The target is a bacterial HTH tetR-type domain-containing protein.

Target sequence: MARNKHPEVTVDRILEVSKRLFLEKGYDNTTIQDIVHELDGLTKGAVYYHFRSKEEIMNALEDKMFFDNDPFEAIKKHTELTALEKIQLVIKQNKADEEQMELMKQSIPLLENPHVLARSLDTNRRILFPRWLELIEEGQKDGSIKVENAQPLAEFLVLLDFWFIPSLFPGGNEEFYQRYLFITELLDKMGLPIRDEEMEGYIKDSPLFSD

Starting minibinder sequence: DIQEFFKKQGKEFKEFLKEAQKVQKKLEDDGDDEDAKKVYQTVLEFLVPLRSLFSFLALLSFFFGSN

Predicted structure:
């Protein structure tokens, strides 16, 4: 095996080849040997040095996709804001246009697949929970978030995502609005007052509630 | 910008969703294609991380803000 002075380049090559093979023939049909065969000059041992299993490769691919698209990195740029203000900014600035709304609606049937649902729960817990925890702890330090125990709150926020998915909890706009009122009041009482007057205006003017 | 991030995420998600739809149509034509079933499941696995980020923030925005 040739010495590699840039191990991050080798990891990226393994991930890229693995992603291609997984999408071409399926995860279950792809072996480590298949991946090694597609890698110039790397041995099976060299791949195992970086990844102990195919599952580790898949987890690393999922992590990379989050890093490439991580909204929490975007809000870190706002060093002038408290953690609460950062959360509120994400909500206010994410103006769903009709194309984004349609993509979101098309994603809902994916969760009818029990495997996708189970993976979504695991991925949200593994990836989103640490980011929520970091942000809530930042809010504890800057005083904008008054919750006593950050970890259960971060876990709850990860679970809460699924309460607003119509395929799991059916309902129309009125039911979703009542869930919004309930949870924002609960969070406020727990020390995370995400709702402000500007948000109330957006909700009352939203096409979802006007129809 | 946060809005630019969501547009990029939506584009990538849309590309994978189109791929899932193509394989799903192939399976509707031949439901016994076990290899196509495994490819379909894998495409859905890659949609999970993109949907998770998109879904959570989009759901919050879905209730709070369209102009």
């Amino acid at each position: 095996m040739a010495r590699n002075k840039h191990p991050e380049v080798t990891v990226d090559r393994i991930l890229e080849v693995s992603k291609r093979l997984f999408l071409e023939k399926g995860y279950d049909n792809t072996t480590i040997q298949d991946i090694v065969h597609e890698l110039d000059g790397l041995t099976k041992g060299a791949v195992y040095y970086h990844f102990r299993s195919k599952e580790e490769i898949m987890n690393a691919l999922e992590d990379k996709m989050f890093f490439d698209n991580d909204p929490f990195e975007a809000i870190k740029k706002h060093t002038e804001l408290t953690a609460l203000e950062k959360i509120q900014l994400v909500i206010k600035q994410n103006k769903a246009d009709e194309e984004q709304m349609e993509l979101m609606k098309q994603s809902i049937p994916l969760l009818e697949n029990p495997h996708v649902l189970a993976r979504s729960l695991d991925t949200n817990r593994r990836i989103l929970f640490p980011r929520w925890l970091e942000l809530i702890e930042e809010g504890q330090k800057d005083g904008s978030i008054k919750v006593e125990n950050a970890q259960p709150l971060a876990e709850f926020l990860v679970l809460l995502d699924f309460w607003f998915i119509p395929s799991l909890f059916p309902g129309g706009n009125e039911e979703f609005y009542q869930r919004y009122l309930f949870i924002t009041e609960l969070l406020d009482k727990m020390g995370l007052p995400i709702r402000d007057e500007e948000m109330e205006g957006y909700i009352k003017d939203s096409p979802l509630f006007s129809d | 910008d946060i809005q630019e991030f969501f547009k990029k995420q939506g584009k990538e998600f849309k590309e994978f969703l189109k791929e899932a739809q193509k394989v799903q149509k192939k399976l509707e034509d031949d439901g016994d294609d076990e290899d196509a079933k495994k490819v379909y499941q894998t495409v859905l696995e890659f949609l999970v991380p993109l949907r998770s980020l998109f879904s959570f923030l989009a759901l919050l925005s879905f209730f709070f803000g369209s102009n």

All structures and changes in binding described here are computational predictions, not experimental observations.

F16, on the binder's first helix, rests against target L23 and M65. What happens when F16V replaces its ring with a small branched side chain?

Prediction: The variant ranks higher than the starting design, and F16V is kept. V16 has no lasting contact with the target. Elsewhere, binder Q21 gains a hydrogen bond to target Q106 and binder F5 reaches target A74, while binder F54, F56 and F63 each lose some packing. The smaller residue may let the helices settle more favorably, though the local contacts do not explain the gain.

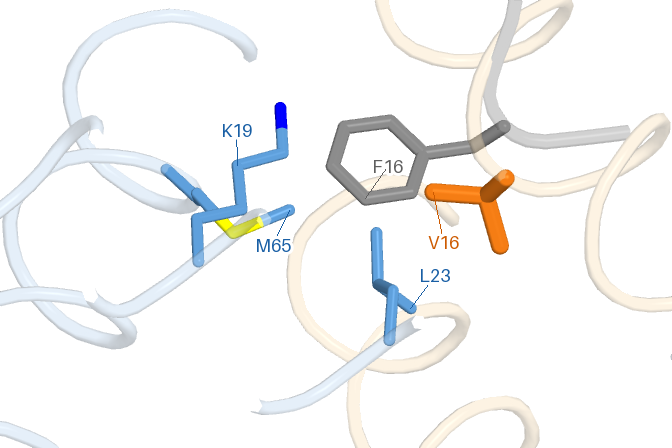
F16V near target K19, L23 and M65, with the old side chain in gray, the new one in orange and target residues in blue. Throughout, dashed lines are the polar contacts of just the one model drawn; the discussion ignores those that don't recur across predictions.

On the binder's second helix, R51 forms a salt bridge with target D161. How does the aromatic swap R51F fare?

Prediction: It ranks lower than the best design so far, so R51 stays. F51 lies against target S107, L110, L111 and V116, but the salt bridge is gone, as are hydrogen bonds from binder Q3 and Q9. The added nonpolar contact probably cannot make up for the lost charge pair.

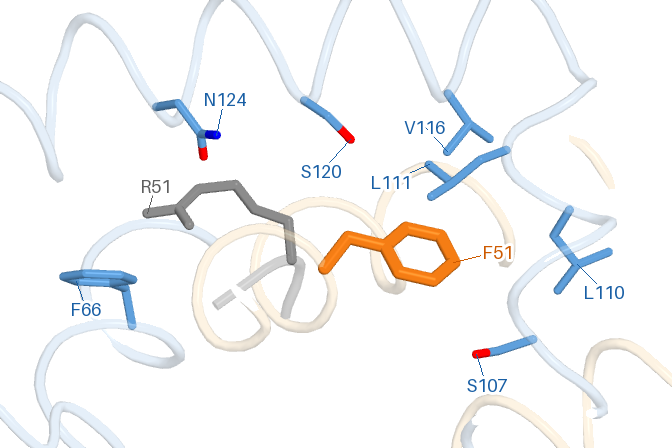
R51F among target S107, L110, L111 and V116.

Binder L47 sits against the hydrophobic target residues L110 and V116. What does L47Y do?

Prediction: The swap is predicted to be strongly deleterious and is dropped. The binder can no longer be placed reliably, so the tyrosine's contacts are unknown. A longer, rigid side chain with a polar tip may fit poorly on a patch that suits leucine.

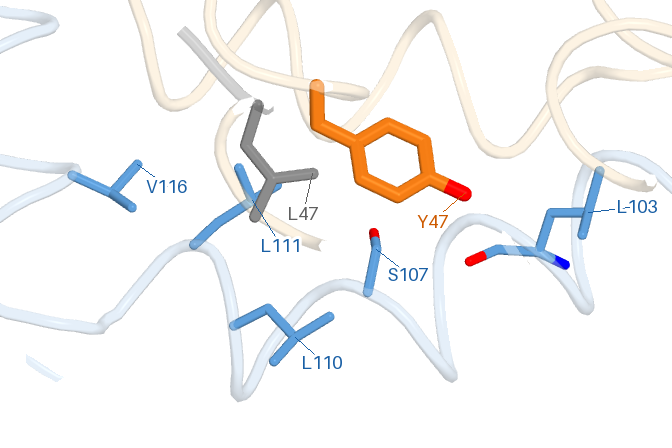
L47Y laid onto the earlier design's pose, near target L110, L111 and V116.

Binder V43 only grazes target L23. What follows from enlarging it with V43F?

Prediction: This variant ranks far lower, with no dependable bound arrangement, and valine is retained. Light contact need not mean spare room, and the ring may crowd either the target or the binder's own first helix.

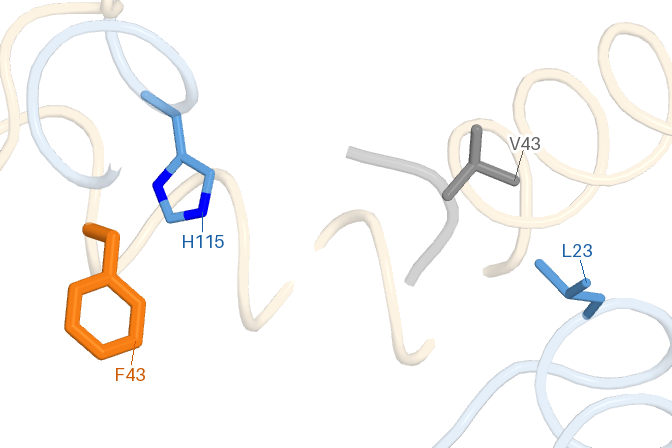
V43F superimposed on the earlier design's pose, beside target L23 and H115.

Near the binder's N terminus, Q3 lies against target Q93 and hydrogen bonds to it. How does Q3E, similar in shape but negatively charged, compare?

Prediction: Q3E is predicted to be beneficial and joins F16V. E3 keeps only a faint contact with target Q93. Farther along the helix, binder K14 gains a salt bridge to target D97 and contact with target Q100, and binder L17 meets target M104. Some other packing is lost, but the benefit may come from this reseating of the first helix more than from the glutamate's own contact.

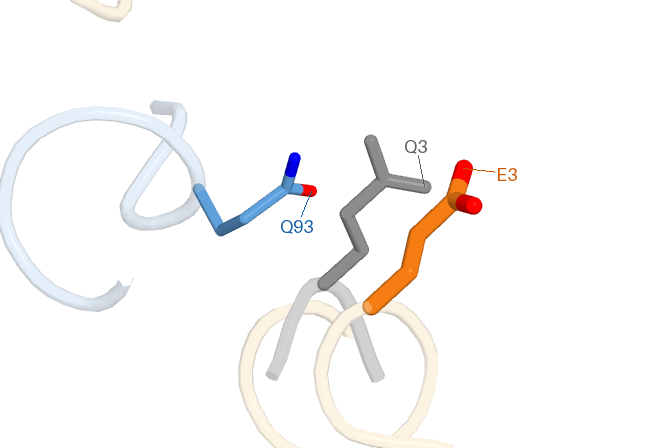
Q3E next to target Q93.

Binder F46 occupies a largely nonpolar site formed by target K19, F22, L23, M58 and L61. What is the effect of adding a hydroxyl with F46Y?

Prediction: The variant ranks lower and is set aside. Y46 touches target L23, M58 and M65, losing K19, F22 and L61, and the salt bridge from binder K14 to target D97 also disappears. The hydroxyl gains no hydrogen bond to the target, so it probably adds bulk and polarity where neither helps.

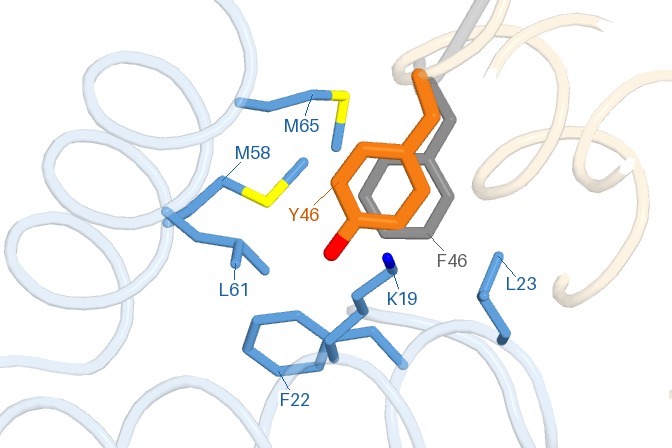
F46Y with target K19, F22, L23, M58, L61 and M65.

Near the binder's C terminus, F64 contacts target I91, Y180, M199, Y202 and I203. Does F64L change the ranking?

Prediction: The swap is predicted to be roughly neutral, and F64 remains. Of those partners, L64 keeps only I203. Losing this much contact at no clear cost suggests that the ring contributes less than its many neighbors imply.

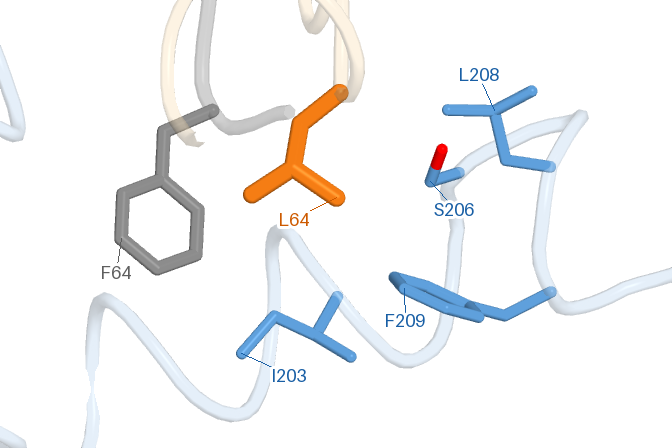
F64L near target I203, S206, L208 and F209, with the old binder laid onto the new pose.

Binder E12 makes a salt bridge with target K19 and leans on target N69. What happens when E12I makes it hydrophobic?

Prediction: E12I ranks lower and is not adopted. I12 merely brushes target M65, and the binder shifts, losing the hydrogen bond from its Q9 to the backbone of target N69 and the salt bridge from its K14 to target D97. The charge pair with target K19 likely helps hold the first helix in place.

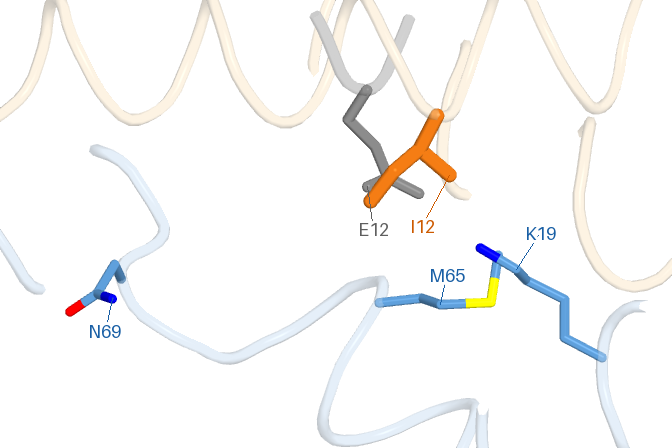
E12I beside target K19, M65 and N69.

Binder Q9 rests on target N69 and hydrogen bonds to its backbone. How does the shorter but still polar Q9T perform?

Prediction: It ranks far lower, leaving the binder's position uncertain, so Q9 stays. Threonine may lack the reach of glutamine, and its branching close to the backbone is also less favorable in a helix.

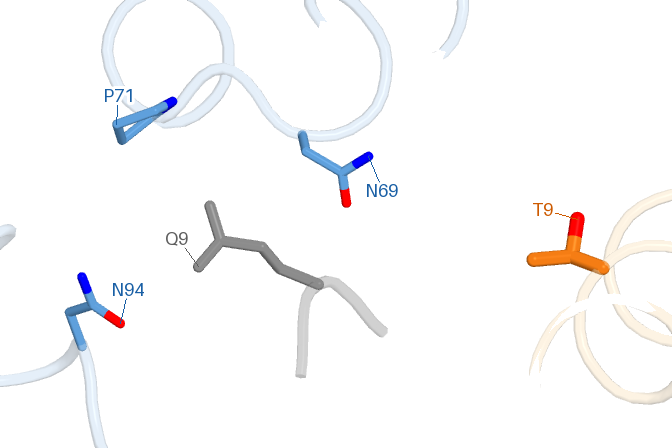
Q9T overlaid on the earlier design's pose, near target N69, P71 and N94.

Early in the binder's second helix, D35 hydrogen bonds to target N29. What comes of D35Y?

Prediction: A strongly deleterious effect is predicted, and the swap is discarded. No trustworthy model of the complex emerges. A bulky ring probably cannot reproduce the short polar contact, and the aspartate's charge may also stabilize the start of the helix.

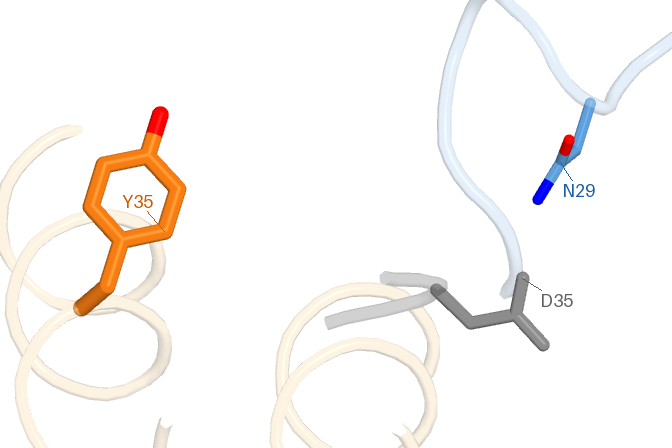
D35Y placed on the earlier design's pose, beside target N29.

Binder V39 lies against target K25. Does the extra carbon of V39L matter?

Prediction: The variant ranks far lower and has no well-defined placement on the target, so V39 is retained. Leucine generally favors helices more than valine does, which points to fit as the likelier problem. The binder may approach too closely here to accept a longer side chain.

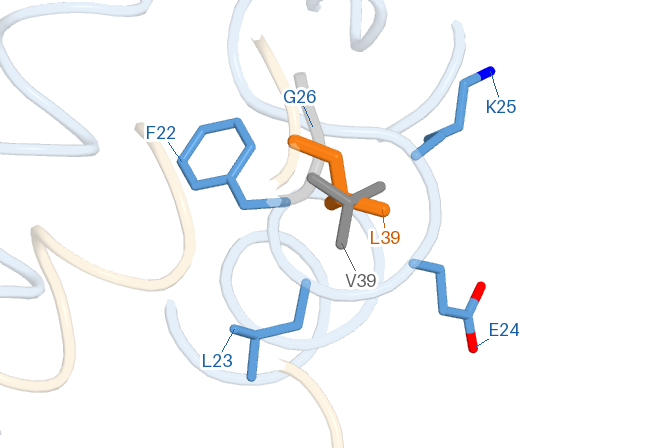
V39L alongside target F22, L23, E24, K25 and G26.

Binder F46 still sits among target K19, F22, L23, M58 and L61. What does the aliphatic swap F46L do?

Prediction: It ranks higher, making Q3E/F16V/F46L the best design so far. L46 keeps target L23, M58 and L61 and adds M65, which binder L50 now touches too. Binder F13 also gains contact with target M104. Leucine thus ranks above phenylalanine, and tyrosine below it, suggesting that this site prefers a compact, fully nonpolar side chain.

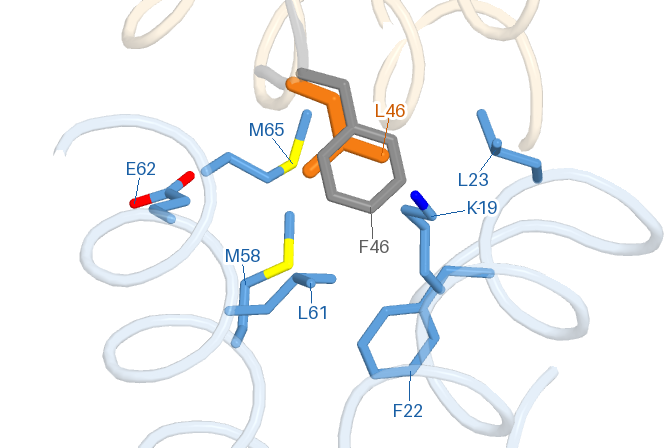
F46L among target K19, F22, L23, M58, L61 and M65.

Binder V48 contacts target V116 and R119. How does lengthening it with V48L turn out?

Prediction: V48L is predicted to be beneficial and is carried forward. The binder shifts, and L48 lies along target R119, S120 and T123, leaving V116. Binder Q41 gains a hydrogen bond to target R119, while binder K14 gives up its salt bridge to target D97. Leucine's reach and preference for helices may both help, though they cannot be separated from the effects of the shift.

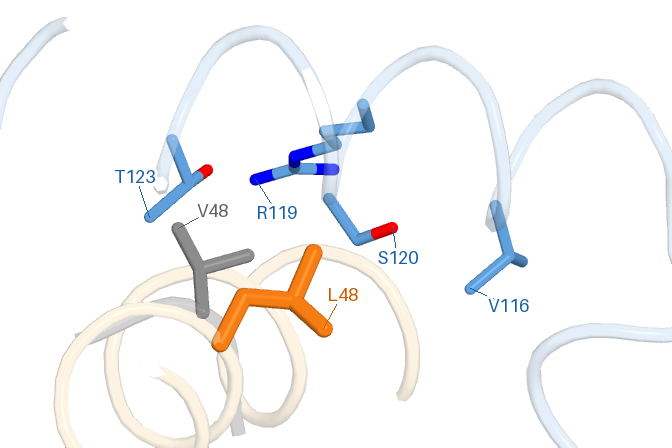
V48L with target V116, R119, S120 and T123.

Binder R51 now hydrogen bonds to target S107, touches target L111 and forms a salt bridge with target D161. What happens when R51A trims it to a methyl group?

Prediction: The variant ranks far lower, with no reliable binding geometry, and arginine stays. Alanine suits a helix but can make neither polar interaction. Together with R51F, this suggests that arginine's charge and reach both matter, with phenylalanine's packing perhaps a partial substitute.

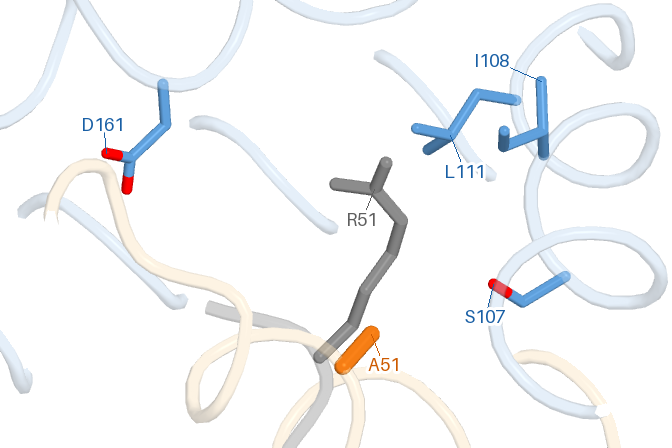
R51A near target S107, I108, L111 and D161.

Binder E45 forms a salt bridge with target R119 and touches target M58, but also lies against the like-charged target E62. What is the net effect of E45T?

Prediction: The variant ranks about the same, so E45 is left in place. T45 hydrogen bonds to target R119. Relief from repulsion by target E62 plausibly offsets the lost salt bridge and packing.

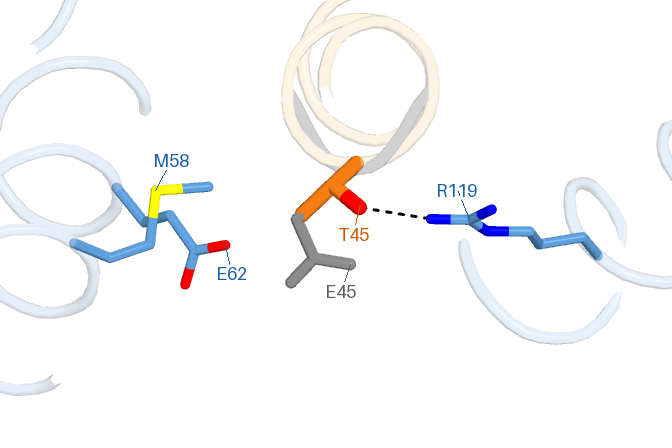
E45T beside target M58, E62 and R119.

Binder L53 nestles among target F66, D70, P71, I127 and R131. How does L53Q, a polar swap of similar size, fare?

Prediction: It is predicted to be strongly deleterious and is rejected. Q53 makes only glancing contact with target F66, N69, D70, P71 and L128, and nearby binder F56 loses target P71 and F72. An amide is costly to bury without hydrogen bond partners, and it probably loosens this hydrophobic cluster.

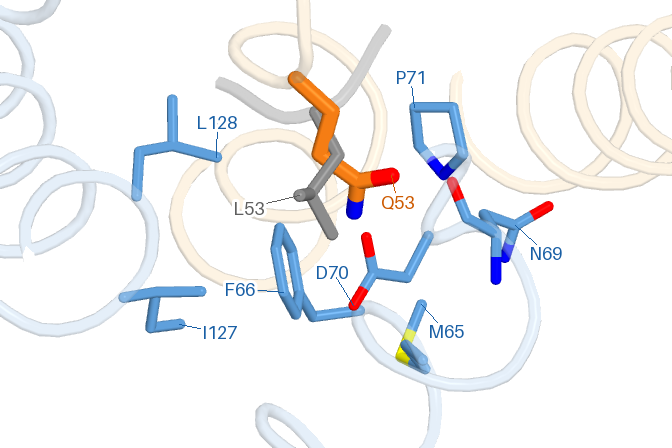
L53Q among target F66, N69, D70, P71, I127 and L128.

Binder L44 rests on target V116. What results from introducing a charge with L44D?

Prediction: L44D ranks far lower and is not kept. The complex is too uncertain for new contacts to be read. Aspartate is short, charged and a poor helix former, so it likely sacrifices the nonpolar contact and may weaken the helix as well.

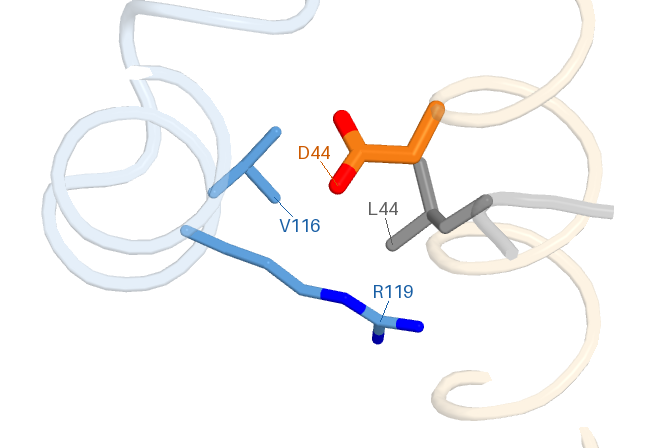
L44D laid onto the earlier design's pose, near target V116 and R119.

In the best design so far, binder Q9 only skims target N69. What happens when Q9G removes its side chain?

Prediction: The variant ranks far lower, without a credible bound position, and Q9 is retained. So faint a contact does not explain the drop. Glycine and threonine both favor helices less than glutamine does, so a weakened first helix could account for both results at this position.

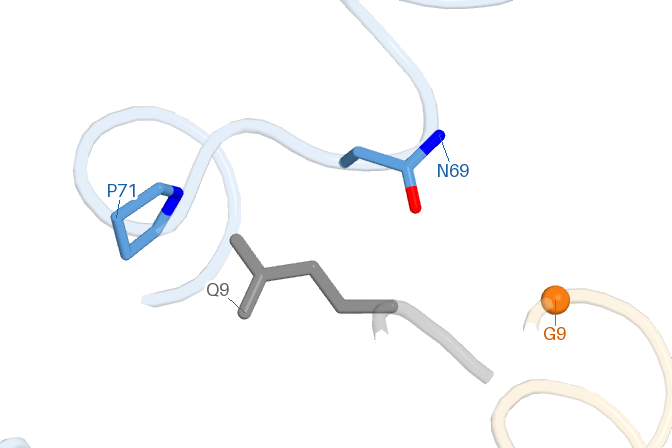
Q9G superimposed on the earlier design's pose, beside target N69 and P71.

The best design overall is Q3E/F16V/F46L/V48L. It ranks far higher than the starting design, and its interface is predicted with confidence.

Final sequence: DIEEFFKKQGKEFKEVLKEAQKVQKKLEDDGDDEDAKKVYQTVLELLLPLRSLFSFLALLSFFFGSN

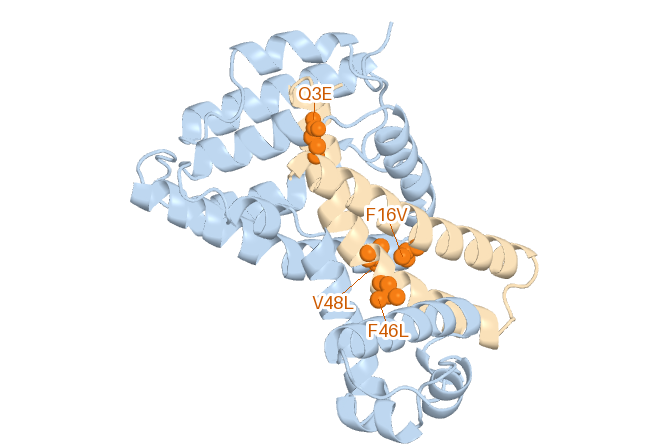
The whole final complex, with the target in pale blue, the binder in pale orange and the side chains of Q3E/F16V/F46L/V48L as orange spheres.

Against this target, the predictions favor a binder whose second helix presents aliphatic side chains of closely matched size. Leucine is preferred at binder position 46, facing target L23, M58 and M65, and at 48, along target R119, S120 and T123. It is also worth keeping at 44, against target V116, at 47, and at 53, against target F66, P71 and I127. Binder positions 39 and 43 favor valine over the larger residues tried, whereas 64 accepts leucine or phenylalanine.

The favored polar contacts join binder R51 to target D161 and S107, binder E12 to target K19, and binder D35 to target N29. Binder position 45 can meet target R119 with either glutamate or threonine. On the first helix, the predictions prefer glutamate at 3, glutamine at 9 and valine at 16, although these end up with little direct contact. They disfavor stripping away the polar contacts at 12, 35 and 51, putting polar groups into the hydrophobic sites, adding bulk at 39 or 43, and placing poor helix formers at 9.